The target is small ribosomal subunit protein bS20 from the Patescibacteria group.

Target sequence: MPITKSAKKALRQNKRRRQRNLRQLNAMREIIKKIRKLVDENKKAAEGEPRQGREEALKLLPQAYKVIDKTAKIGVIKRNNAARKKSRLTKLISRGSSETAPKQS

Starting nanobody, numbered sequentially along the chain: EVQLVESGGGLVQPGGSLRLSCVGSGRNYRPAIMGWYRQAPGQEPEFLARIVLRGYTEYADSVKGRFTISRDLAKSTVYLQMDYLKPEDTAVYYCNALTYSSPEDAWGQGTQVTVSS

Co-folded model of the target and the binder:
């Protein structure tokens, strides 16, 4: 390829990559926010709120993991940040499980 | 309806190892998160480890590096490999599953682990 063509192509690719990265980052943030909202609403279900909490959050969890992993794969976040986000989501969905555990002596 | 059955508990010397198994069964058993908890007498249940569909794992700091969670999806079984056991690990160990089709956790009956000289 001509050097001038390569420079123009690189500029277009960089702009498209930045736009893709922003969309991916926003997609990750939105699914994390949605899961957090669902879990918080489940905690408040006795106050007349919709009861879509943990069950709906669990249905989203595989997709959230895919989105977080892809966000790290394309370099928008670091791998240890992706691991922390997945861990925090899983802890959030699983909170209260120890309170429902069988209590034996 | 989901049933979980733990096995593999017993008496072991300090520094020893045990492998716990938890077999899940029931109509439409589709666990999203499987995990292990323990409860010593007079204490609240303690989270130990969990494994999420697609294989992501998380451990409590107290057992990280000593315990390993794994699963065999074909056998509907989750395992807890416990190495370098200490007397403080003495407890009843419970298997837990969060499924796509129920708002309630599924729990096993528990299996006793005793670490003593």
């Amino acid at each position: 390829m001509p050097i001038t063509k390569s420079a123009k192509k690189a500029l277009r690719q960089n702009k498209r990559r930045r736009q893709r990265n922003l969309r991916q980052l926003n997609a990750m943030r939105e699914i994390i926010k949605k899961i957090r909202k669902l879990v918080d609403e489940n905690k408040k279900a006795a106050e007349g709120e919709p009861r879509q909490g943990r069950e709906e959050a669990l249905k989203l969890l595989p997709q959230a993991y895919k989105v977080i992993d892809k966000t790290a794969k394309i370099g928008v976040i670091k791998r240890n940040n992706a691991a922390r986000k997945k861990s925090r989501l899983t802890k959030l969905i699983s909170r209260g499980s120890s309170e429902t555990a069988p209590k034996q002596s | 309806e989901v049933q979980l059955v733990e096995s593999g508990g017993g008496l072991v010397q300090p520094g020893g190892s045990l492998r716990l198994s938890c077999v899940g069964s029931g109509r439409n058993y589709r666990p999203a998160i499987m995990g292990w908890y323990r409860q010593a007498p007079g204490q609240e249940p303690e989270f130990l480890a969990r494994i999420v569909l697609r294989g992501y794992t998380e451990y409590a700091d107290s057992v990280k590096g000593r315990f390993t969670i794994s699963r065999d999806l074909a056998k509907s079984t989750v395992y807890l490999q416990m190495d370098y056991l200490k007397p403080e690990d003495t407890a009843v160990y419970y298997c837990n599953a969060l499924t796509y089709s129920s708002p309630e956790d599924a729990w096993g009956q528990g299996t006793q682990v005793t670490v003593s000289s």

All structures and binding effects described here are predicted by computation, and none has been measured in a lab.

The first mutant is P103Y in the binder's CDR3, where proline makes a backbone hydrogen bond to target R54. It is expected to be a weaker binder than the starting design, which remains the reference (the best design so far). No reliable binding pose emerges, so it is only a guess that the bulky ring is hard to accommodate here.

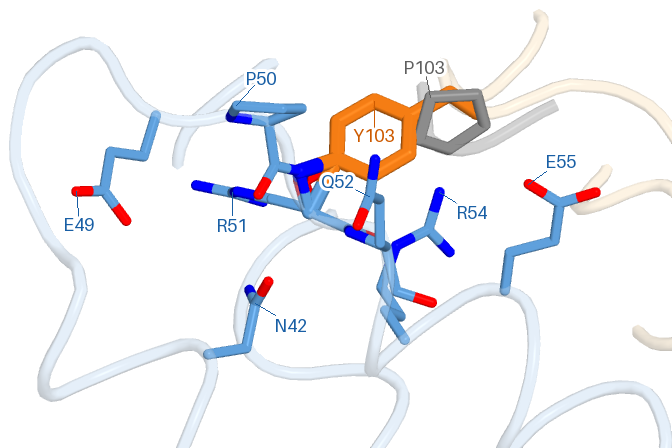
P103Y near target R51, R54 and E55, with the old side chain in gray, the new one in orange and target residues in blue. Here and below, any dashes link polar atoms that lie close in one sampled model; the discussion ignores those that don't recur across predictions.

R54L changes the binder's own R54, in CDR2, which lies against target K66 and puts two positive charges close together. Predicted binding is about the same, and the reference keeps its arginine. Leucine removes the like-charge pairing and rests on target P62 and Y65, apparently with no net benefit.

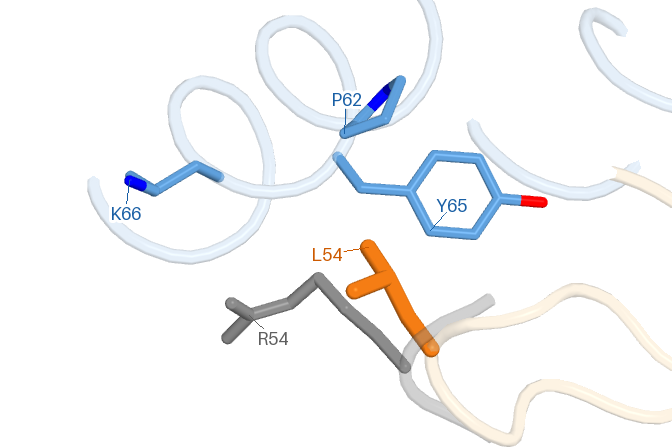
R54L with target P62, Y65 and K66.

Also in CDR2, R50T replaces an arginine that leans on target T90. This mutant is expected to bind more weakly. Its placement on the target is uncertain, but a short threonine may be unable to span the gap that arginine reaches across.

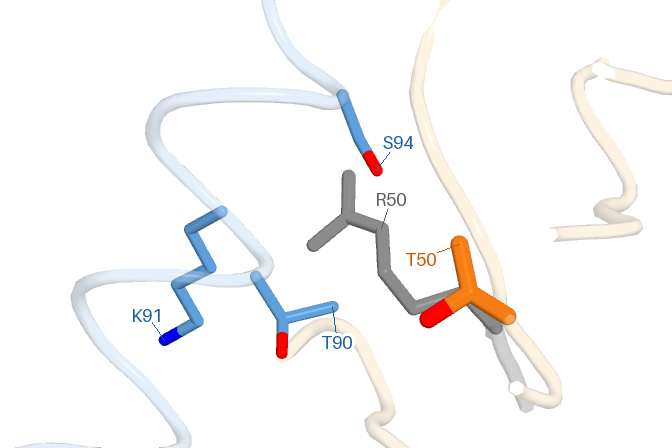
R50T with target T90, K91 and S94.

Binder E58, in CDR2, sits against target S87 and hydrogen-bonds to it. With E58Q, the expectation is a weaker binder. There is no trustworthy pose to inspect. Glutamine keeps the size and can still form hydrogen bonds, so the negative charge may be what counts beside this lysine-rich helix.

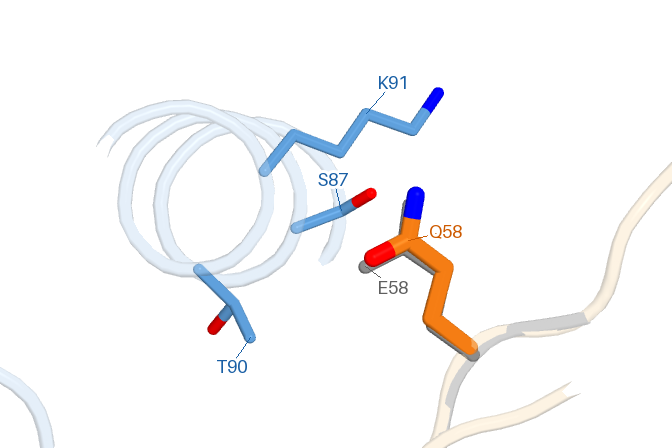
E58Q laid onto the reference pose, with target S87, T90 and K91.

L98R alters a CDR3 leucine nestled against target R54 and L58. The mutant is expected to be a much weaker binder, and it cannot be placed with confidence. A plausible reason is that it trades a hydrophobic contact for a long, positively charged side chain right next to the target's arginine.

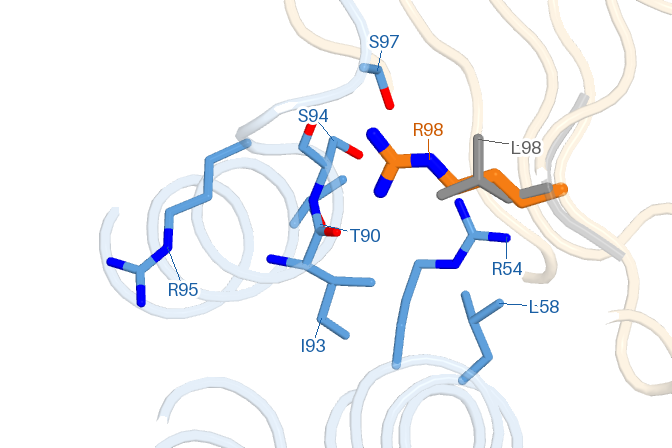
L98R laid onto the reference pose, with target R54, L58, I93 and S94 among the residues drawn.

R54G removes the binder side chain that lies against target K66. Binding is expected to be essentially unchanged, and the mutation is not kept. Glycine makes no lasting contact with the target. Since arginine, leucine and glycine all fare alike, this side chain seems to contribute little overall.

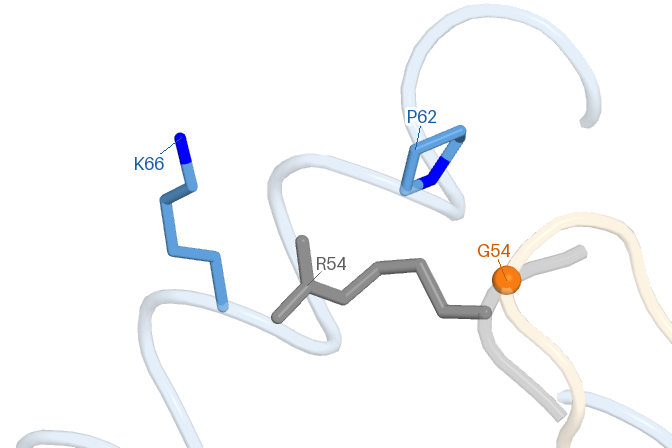
R54G with target P62 and K66.

E104D shortens a CDR3 glutamate that only grazes target R54. The prediction is a comparable binder, so glutamate stays. Aspartate has no consistent contact with the target, which fits a peripheral position with little to lose.

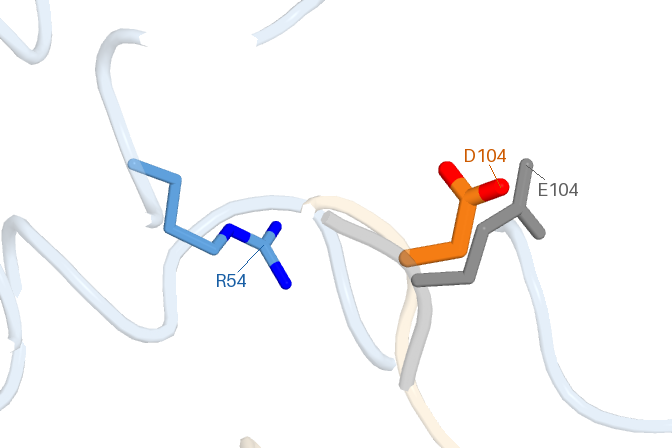
E104D with target R54.

Its neighbor in CDR3, D105, forms a salt bridge with target R54 and both touches and hydrogen-bonds to target S97. D105P is expected to bind far more weakly. No dependable pose is found, but proline can supply neither the charge nor the side-chain hydrogen bond, and it may also distort the loop.

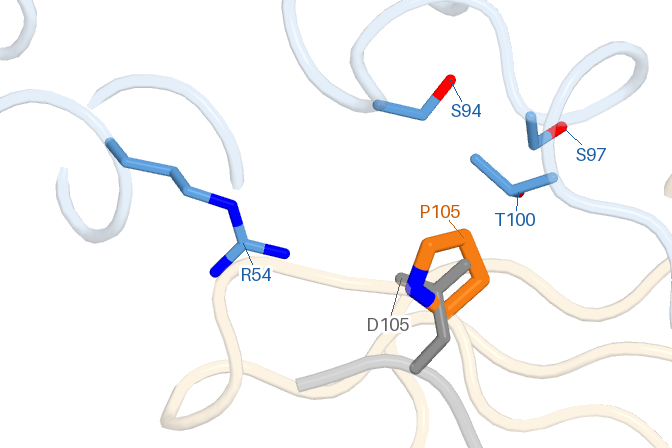
D105P with target R54, S94, S97 and T100.

S101P changes a CDR3 serine that brushes target E55. A weaker binder is expected, and the pose is unresolved. So faint an original contact does not explain the loss, though proline might restrict the backbone to an unsuitable shape.

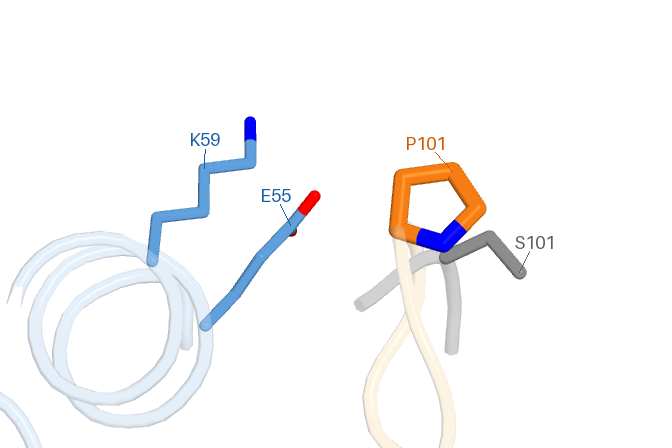
S101P with target E55 and K59.

D105E lengthens by one carbon the binder's acidic side chain that pairs with target R54 and S97. This mutant is expected to be a much weaker binder, with no convincing pose. The charge is preserved, so the likely issue is geometry: aspartate may hold its carboxylate at just the distance these partners need.

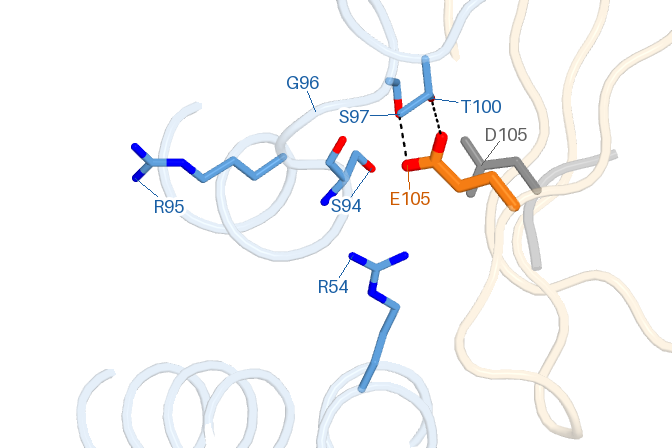
D105E with target R54, S94, S97 and T100 among the residues drawn.

P103G replaces the CDR3 proline whose backbone hydrogen-bonds to target R54. It is expected to be a stronger binder and becomes the reference. Glycine keeps that bond. Elsewhere, binder L53 now meets target L61 and Y65, and binder D105 gains a hydrogen bond to target T100, while binder Y100 loses contact with target K59. Taken with the tyrosine result, this suggests that a small, flexible residue lets the loop and the surrounding interface settle more comfortably.

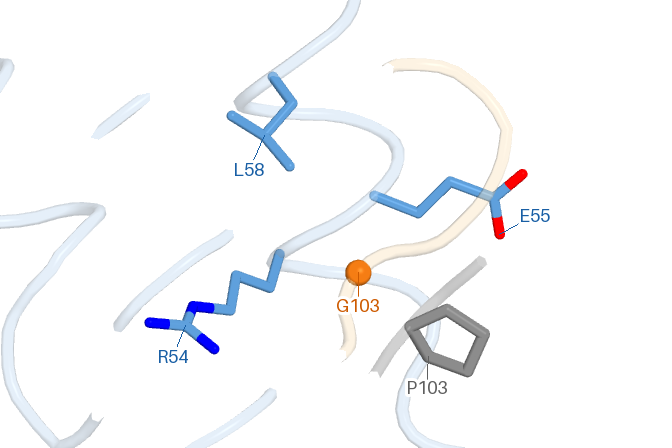
P103G with target R54, E55 and L58.

On that background, Y56T replaces a CDR2 tyrosine resting on target Y65 and S87. It is expected to bind about as well as the reference and is not carried forward. Threonine only skims target Y65, so tyrosine's more extensive contact seems to bring little net advantage.

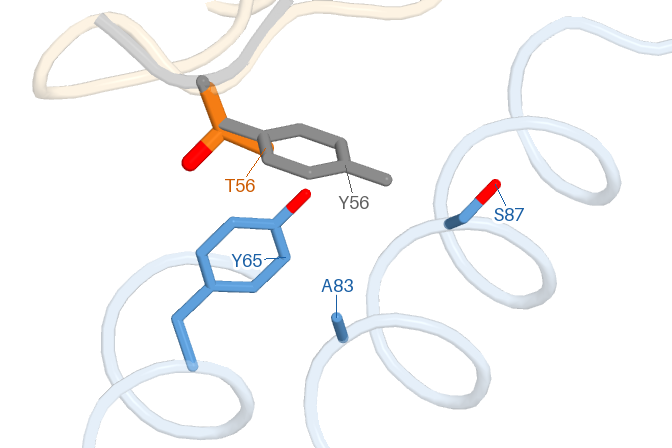
Y56T with target Y65, A83 and S87.

D105Y replaces the binder aspartate that now pairs with target R54 and hydrogen-bonds to target S97 and T100. The mutant is expected to be a weaker binder. Tyrosine lies against target R54 and S97 and hydrogen-bonds to the backbone of target S94, but the original polar interactions are gone. Binder Y100 regains target K59, while three CDR2 residues lose contacts: R50 with target S94, L53 with target Y65 and E58 with target K91. The ring's new interactions probably only partly make up for losing a well-fitted aspartate.

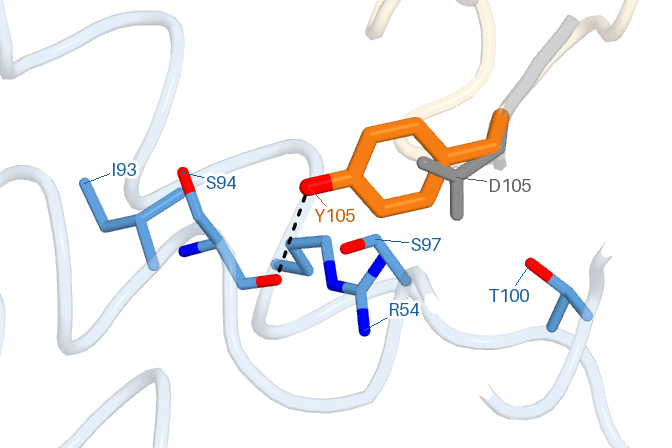
D105Y with target R54, I93, S94, S97 and T100.

In CDR1, A32Y enlarges an alanine that has only a glancing contact with target L58. Weaker binding is expected. The mutant has no well-defined pose, so crowding by the large ring is a possible cause that cannot be confirmed.

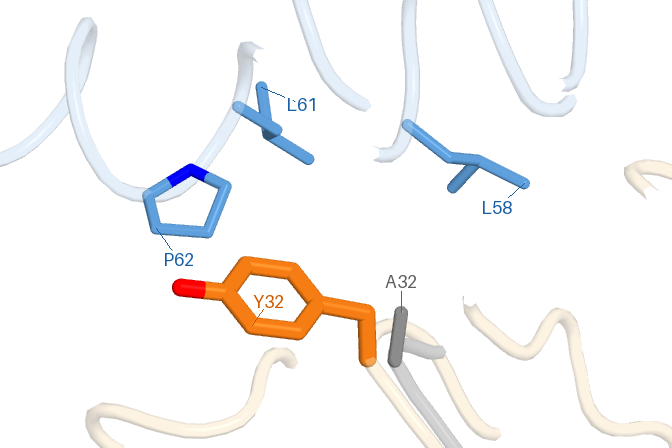
A32Y with target L58, L61 and P62.

Y56F takes the hydroxyl off the binder tyrosine that rests on target Y65 and S87. This is expected to be a stronger binder, and it becomes the reference, with G103 retained. Phenylalanine contacts target Y65, A83, K86 and S87. Binder R54 also picks up a salt bridge to target D69, while binder R50 loses its hydrogen bond to target S94. Perhaps the hydroxyl offsets the benefit of the ring, which would explain why threonine matches tyrosine and phenylalanine outdoes it.

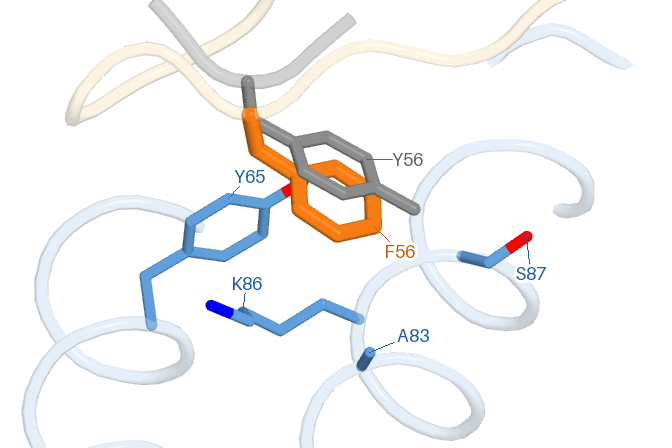
Y56F with target Y65, A83, K86 and S87.

S102D puts a negative charge on a CDR3 position that lightly touches target E55 and L58. The expected result is a weaker binder. Aspartate remains marginally in contact with target E55, and repulsion between the two acids may contribute. Binder R54 also loses its salt bridge to target D69 and ends up near target K66 again.

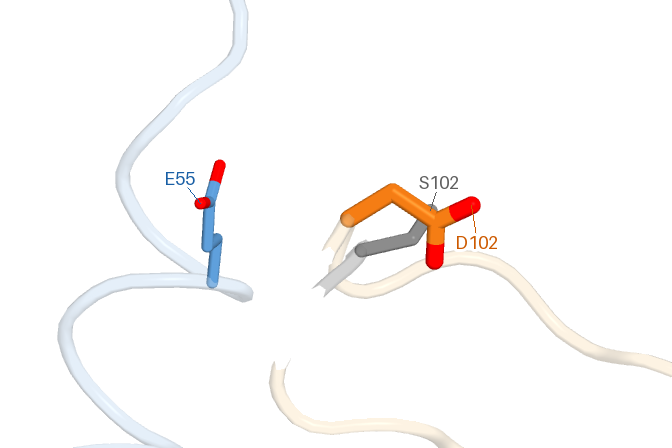
S102D with target E55.

Y100F removes the hydroxyl from the CDR3 tyrosine lying on target L58 and P62. The mutant is expected to bind more strongly and takes over as the reference. Phenylalanine touches the same residues, so the contacts alone do not explain the gain. A fully nonpolar ring may simply suit a leucine and proline surface better.

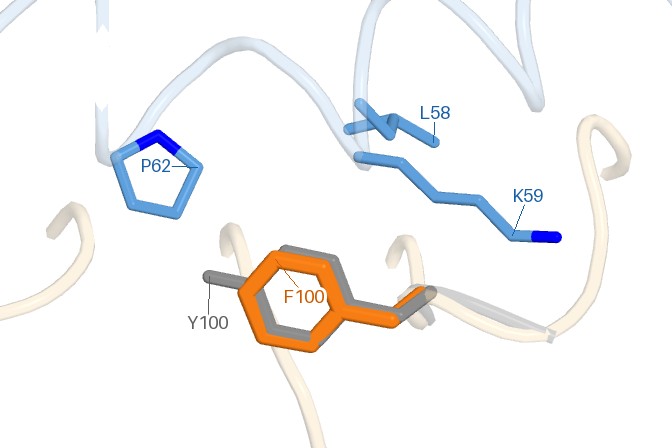
Y100F with target L58, K59 and P62.

The best design overall carries Y56F, Y100F and P103G. It is expected to be a much stronger binder than the starting nanobody, although confidence in its modelled interface is only moderate.

Final sequence: EVQLVESGGGLVQPGGSLRLSCVGSGRNYRPAIMGWYRQAPGQEPEFLARIVLRGFTEYADSVKGRFTISRDLAKSTVYLQMDYLKPEDTAVYYCNALTFSSGEDAWGQGTQVTVSS

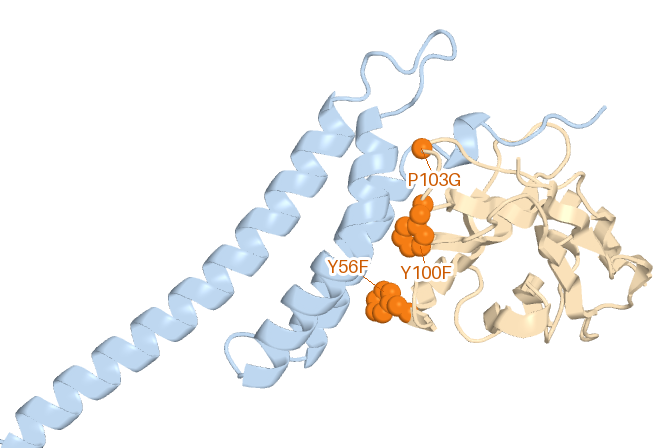
The whole final complex, with the target in pale blue, the binder in pale orange and the side chains that differ from the start as orange spheres.

For this target, the predictions favor nonpolar side chains along the helical face formed by target L58, L61, P62 and Y65. Binder I33, V52, L53, L98 and F100 cover that face, and binder F56 links target Y65 to target A83, K86 and S87. Phenylalanine is preferred over tyrosine at both 56 and 100. The binder framework, notably Y37, P45, Y94 and W107, holds the target's C-terminal stretch, though none of those positions is tested here.

The predictions also favor two well-placed acids on the binder. D105 engages target R54, S97 and T100, and even glutamate is a poor substitute. E58 hydrogen-bonds to target S87 and forms a salt bridge with target K91 in the final model. Glycine is the preferred residue at binder 103, where the interaction runs through the backbone, and arginine is preferred over threonine at binder 50. Binder positions 54 and 104 tolerate the substitutions tried.

The changes to avoid in the binder, according to these predictions, are a positive charge at 98 beside target R54, an acid at 102 beside target E55, a bulky tyrosine at 32 or 103, proline at 101, and any of the tested replacements for D105 or E58.